The target is an S1 motif domain-containing protein.

Target sequence: MPRSFKDHPVTRPGASSRERAPHGEPRPLARLGEVAFLKVVTVNDTGAFLDWGLPKDLLLPYGEQRSRPGVGKRVLVMVHEDARGRPLASMRLDKFIADEASGLSQGDKVELTIAEATDLGVKAVVDHRFWGLIYHDDMPQPLRRGQRLDGYVRRIRDDGRLDLALVPPGPARLDVVGDQILAALGRNQGYLTLSDKSPADEIKTRLGMSKSAFKQAIGRLYKRRLIAIEERGIRLLPDTENP

Starting minibinder: MDEEFERFREILLREAEEVGGDDFNVRAAAYWLIAQIRRAWRESRDRGLTFREVLREFGERLAAAYGRAASGESPRMRYIYRVLERLREEAREA

Every structure and binding outcome here comes from computation, with no experimental measurement behind it.

## Round 1: F24E

The F24E variant is built from the starting design, and it is predicted to be the stronger binder. On the binder's second helix, F24 lies against the target's I114 through A117, plus R144 and R145. Glutamate touches less of this patch, keeping E116 and R145, but adds a hydrogen bond to the backbone of A117. A polar side chain probably suits this charged surface and its available backbone better than an oily ring does. F24E carries forward.

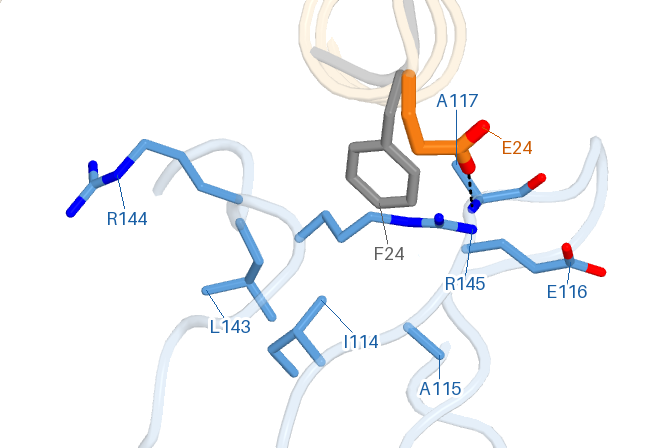
F24E beside target residues I114 through A117 and L143 through R145, with the old side chain in gray, the new one in orange and the target's residues in blue. Here and below, any dashes link polar atoms that lie close in one sampled model; some don't hold up in repeat predictions, and the text doesn't count them.

## Round 2: Y31L and W32L

After Y31L and W32L, predicted affinity is far lower than for the best design so far. Both aromatic residues sit on helix 2. Y31 covers the target's A117, T118, D119 and H136, while W32 spans H136 and M139 through P142 and hydrogen-bonds to the M139 backbone. With two leucines, the binder cannot be placed reliably. This round alone cannot divide the blame, and both mutations are dropped.

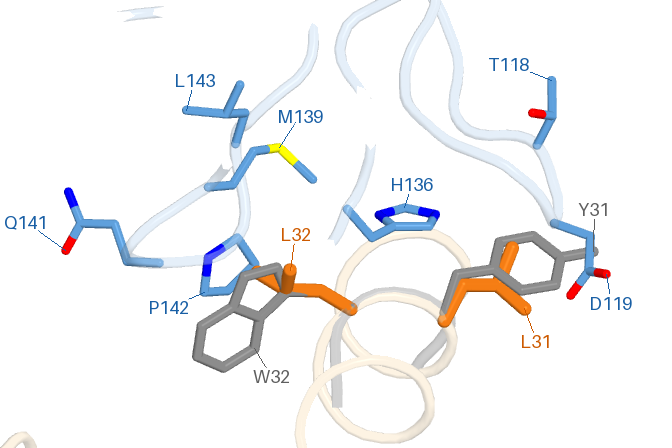
Y31L and W32L laid onto the earlier pose, near target residues including T118, D119, H136, M139 and P142.

## Round 3: R27V

So, R27V versus the best design so far: they are predicted to bind about equally. R27, on helix 2, hydrogen-bonds to the backbone of the target's A117, whereas valine makes no lasting contact. That bond seems dispensable, perhaps because the binder's E24 also holds the A117 backbone. R27 stays.

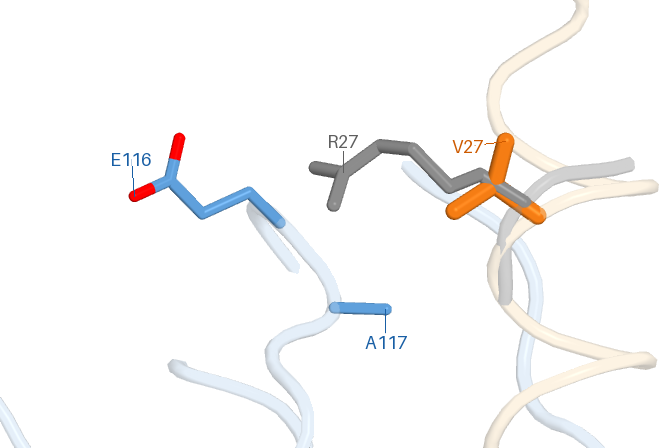
R27V next to the target's E116 and A117.

## Round 4: Y31H

Mutation Y31H sends predicted affinity sharply down. Tyrosine rests on the target's A117 through D119 and H136, and the histidine variant has no dependable position on the target. Histidine is aromatic too, but smaller and more polar, so it may cover this patch poorly. Y31 is kept.

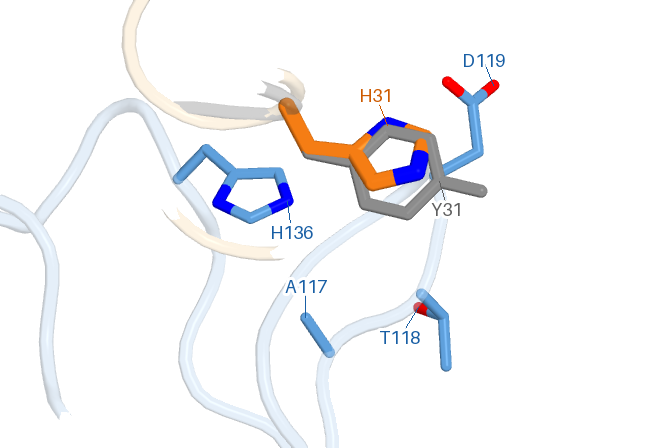
Y31H overlaid on the earlier pose, with the target's A117, T118, D119 and H136.

## Round 5: W32L

Built from the best design so far, the W32L variant is predicted to be a much weaker binder. It yields no convincing complex, so this mutation is enough to produce a loss like that of round 2. Leucine lacks both the broad ring that lies along the target's M139 to P142 loop and a side-chain NH to offer the M139 backbone. Either loss could matter, and W32 stays.

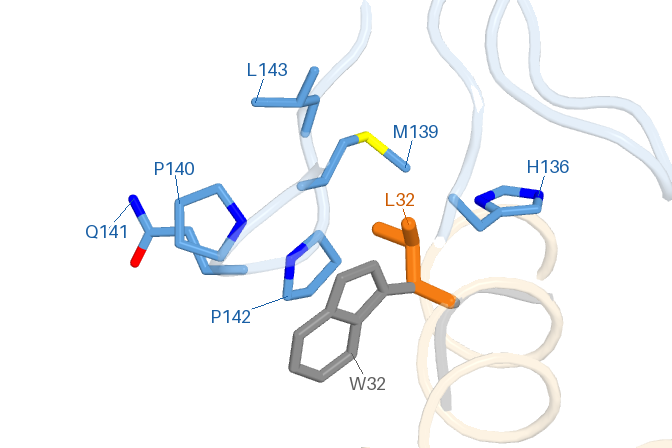
W32L laid onto the earlier pose, beside the target's H136 and M139 through L143.

## Round 6: N25V

After N25V, the computed affinity is far lower. On helix 2, N25 leans against the target's R144 and hydrogen-bonds to the backbone of R145. Valine is similar in size, but its side chain cannot make that bond, which may be why the variant's placement becomes uncertain. The mutation is discarded.

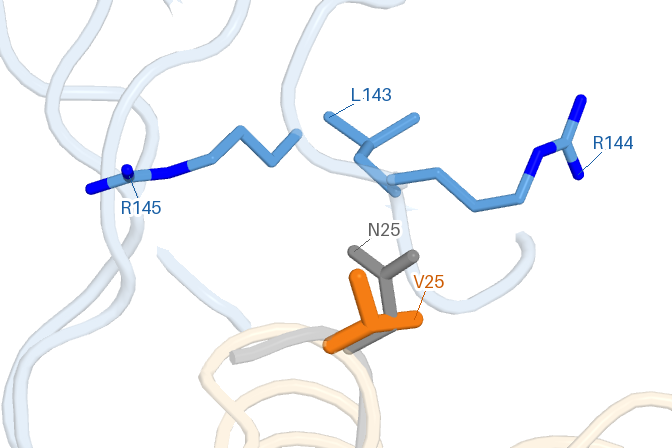
N25V superimposed on the earlier pose, with the target's L143, R144 and R145.

## Round 7: R39N

Set R39N against the best design so far, and the variant is expected to bind far more weakly. R39, further along helix 2, hydrogen-bonds to the backbone of the target's D137. Asparagine can also donate hydrogen bonds, but it is probably too short here, and it gives up a positive charge near an acidic residue. No trustworthy bound arrangement emerges, and R39 remains.

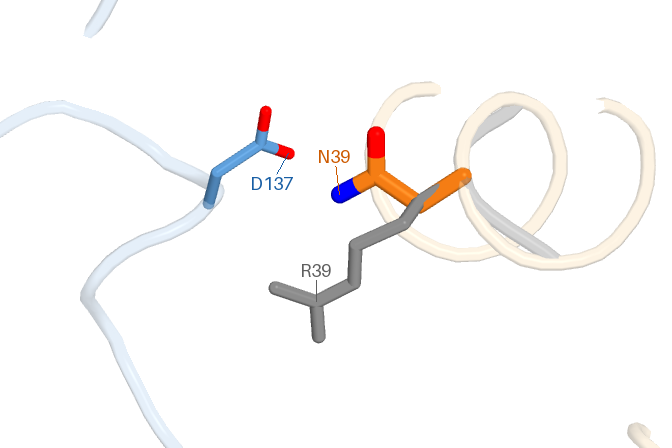
R39N laid onto the earlier pose, near the target's D137.

## Round 8: N25R

For N25R, the affinity prediction points steeply down. The small residue that bonds to the backbone of the target's R145 gives way to a long, positive one, and the binder's location is no longer clear. Repulsion from the target's R144 and R145 could contribute, but neutral valine also fares badly, so losing asparagine's fit is the simpler inference. N25 stays.

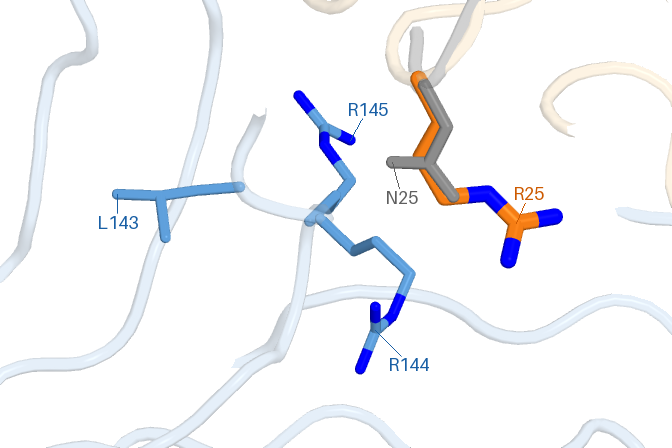
N25R overlaid on the earlier pose, alongside the target's L143, R144 and R145.

## Round 9: R76K

The R76K variant, made from the best design so far, is modelled as the weaker binder. R76 sits on helix 4 and touches the target's R144, even though both are positive. Lysine keeps the charge but has no stable contact with the target. It plausibly loses the benefit of touching R144 without fixing the electrical mismatch, and it is not carried forward.

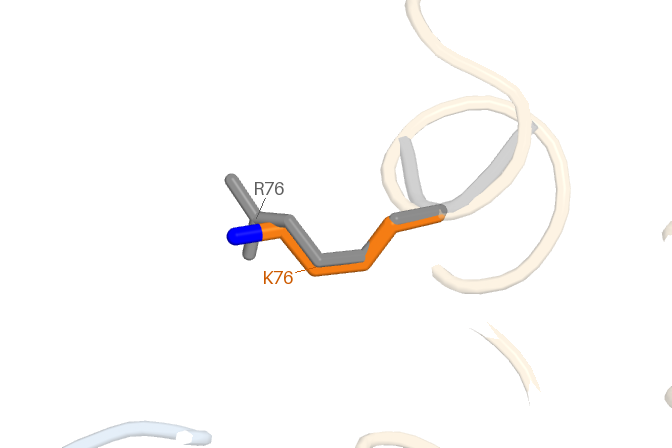
R76K with the old binder laid onto the new pose and no target residue near enough to draw.

## Round 10: N25Q

After N25Q, predicted affinity is much lower. Glutamine carries the same amide as asparagine on a side chain one carbon longer, yet the variant cannot be docked with any certainty. Together with valine and arginine, this suggests that the bond to the target's R145 backbone needs both a suitable group and a precise reach. N25 is retained.

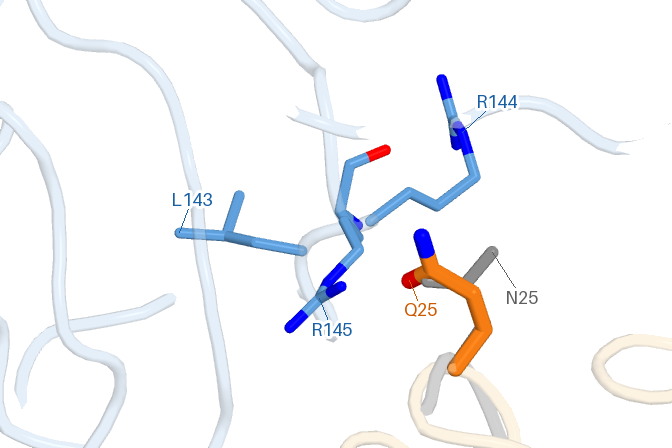
N25Q placed on the earlier pose, beside the target's L143, R144 and R145.

## Round 11: Y31R

So, Y31R versus the best design so far: the variant is predicted to bind far more weakly. Arginine could in principle pair with the target's D119, which tyrosine touches, but there is no reliable complex to support that idea. As with histidine, a more polar side chain seems a poor substitute against the target's A117 and T118. Y31 stays.

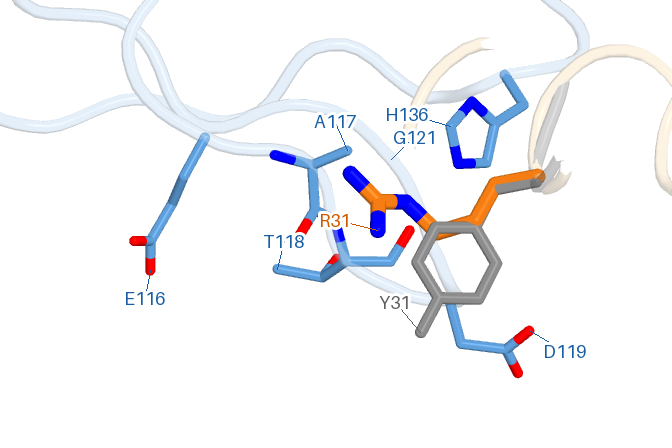
Y31R laid onto the earlier pose, among the target's E116 through D119, G121 and H136.

## Round 12: E24I

Mutation E24I takes computed affinity a long way down. Isoleucine's side chain cannot replace glutamate's hydrogen bond to the target's A117 backbone, and the binding geometry becomes doubtful. That bond may not be the whole story, since the starting phenylalanine sits here without it. Isoleucine's branched shape may also fit poorly between the target's E116 and R145. E24 remains.

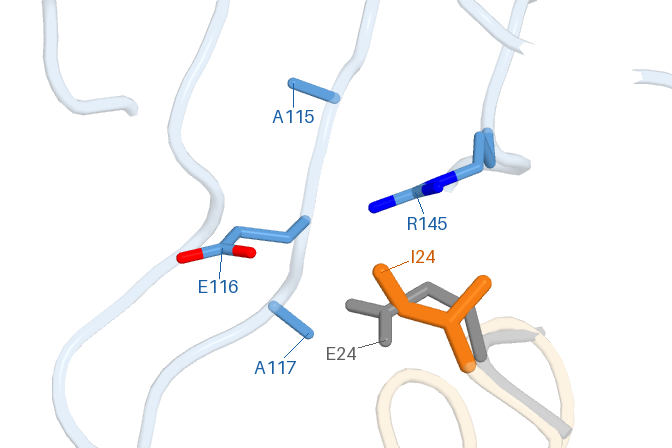
E24I overlaid on the earlier pose, with the target's A115, E116, A117 and R145.

## Round 13: R76E

The R76E variant is built from the best design so far and is predicted to be a much stronger binder. Where arginine puts one positive charge beside another, glutamate forms a salt bridge with the target's R144. Turning repulsion into attraction is the likely explanation, and it fits lysine's failure to help. R76E carries forward alongside F24E.

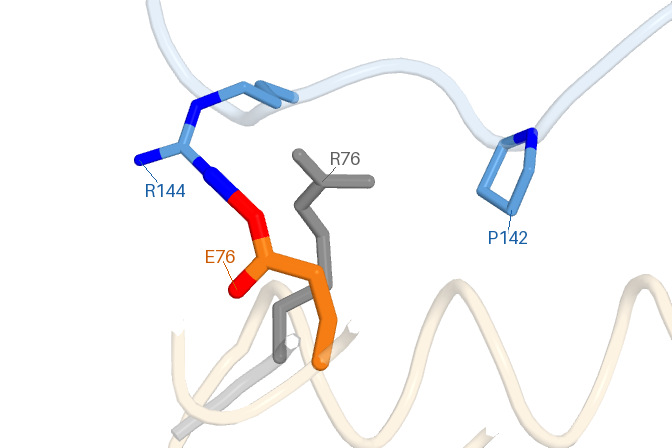
R76E near the target's P142 and R144.

## Round 14: Q36M

After Q36M, predicted affinity is higher. On helix 2, Q36 hydrogen-bonds to the backbone of the target's H136, whereas methionine nestles against H136 and D137. The binder's W32 and A65 also gain contact with the target's Q189. A flexible, nonpolar side chain appears to be worth more here than the hydrogen bond, though the contacts gained elsewhere may contribute. Q36M is kept.

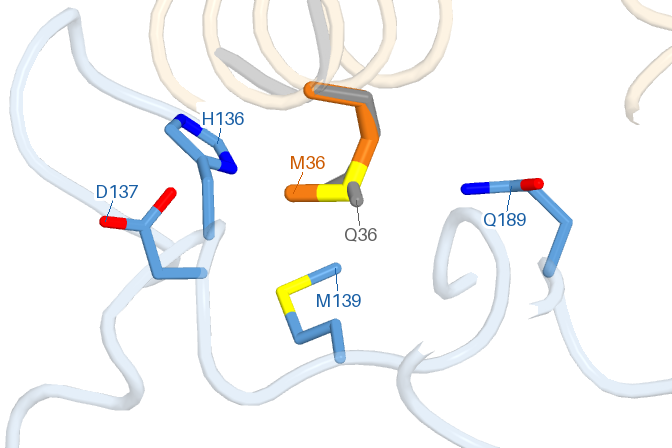
Q36M with the old binder laid onto the new pose, showing the target's H136, D137, M139 and Q189.

## Round 15: F5L and A65Q

Compare the variant carrying F5L and A65Q with the best design so far, and it is expected to bind more tightly. Position 5, on helix 1, has no persistent target contact with either side chain. On helix 3, A65 touches the target's Q189 and uses its own backbone to hydrogen-bond to the target's R235. Q65 instead bonds to the backbone of the target's P140, and the binder's W32 loses touch with Q189.

An extra hold on the loop that W32 already grips could explain the gain, but F5L might act within the binder's fold, and neither mutation is tested alone. Both carry forward.

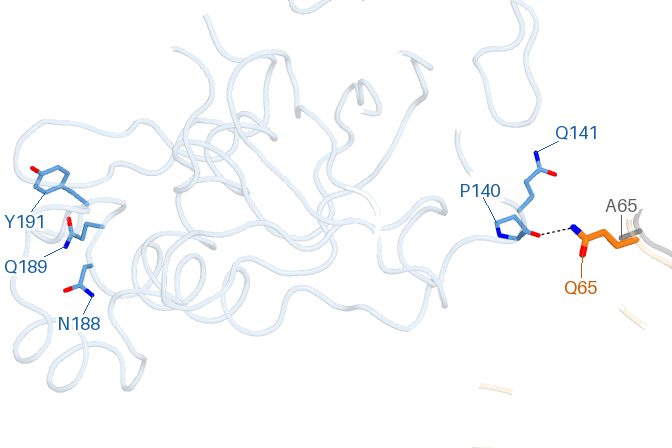
A65Q beside the target's P140, Q141, N188, Q189 and Y191.

## Round 16: Y31L

With Y31L, predicted affinity is roughly flat. Leucine keeps tyrosine's contacts with the target's A117 and T118 but loses D119, while the binder's E24 gains a salt bridge with the target's R145. Nonpolar coverage may therefore matter more at position 31 than an aromatic ring. However, the histidine and arginine results come from an earlier design, and the mutations adopted since could make this one more forgiving. Y31 stays.

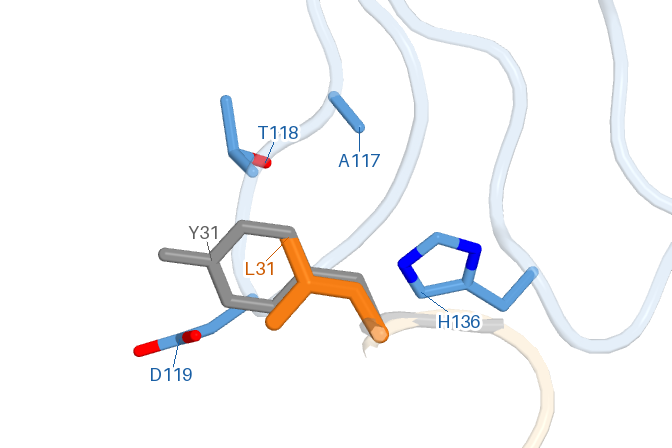
Y31L next to the target's A117, T118, D119 and H136.

## The resulting design

The best design overall comes from round 15 and carries F5L, F24E, Q36M, A65Q and R76E. It is predicted to bind far better than the start, and its interface is modelled with confidence.

Final sequence: MDEELERFREILLREAEEVGGDDENVRAAAYWLIAMIRRAWRESRDRGLTFREVLREFGERLAAQYGRAASGESPEMRYIYRVLERLREEAREA

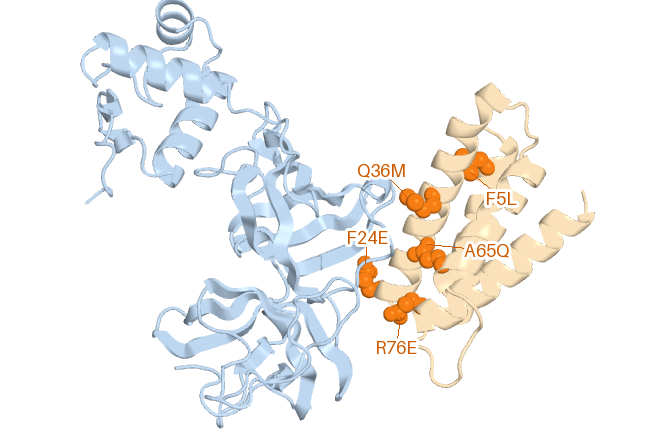
The whole final complex, with the target in pale blue, the binder in pale orange and the side chains that differ from the start as orange spheres.

## What this target wants

The predictions favor a binder that lays a helix along the target's E116 to D119 and H136 to R145 stretches, with side chains that hydrogen-bond to the target's backbone. On the binder, that means glutamate at 24 for A117, a short asparagine at 25 for R145, tryptophan at 32 for M139 and the loop beyond it, and a long arginine at 39 for D137. Glutamine at 65 fits the theme by reaching the target's P140, although its benefit is only seen together with F5L.

They also favor nonpolar surface at two binder positions: methionine at 36, against the target's H136, and tyrosine at 31, where leucine does about as well in the final design. Charges do best when they complement the target, most clearly with glutamate at 76 opposite R144. In the final model, the binder's R9 and R42 also form salt bridges with the target's D119 and D137, respectively, though neither is tested by mutation.

The predictions argue against a positive charge at binder position 76, isoleucine at 24, histidine or arginine at 31, leucine at 32 and asparagine at 39. They also caution against valuing every hydrogen bond equally. Those made by the binder's R27 and Q36 can be given up, while at N25 even one extra carbon brings a large loss in predicted affinity.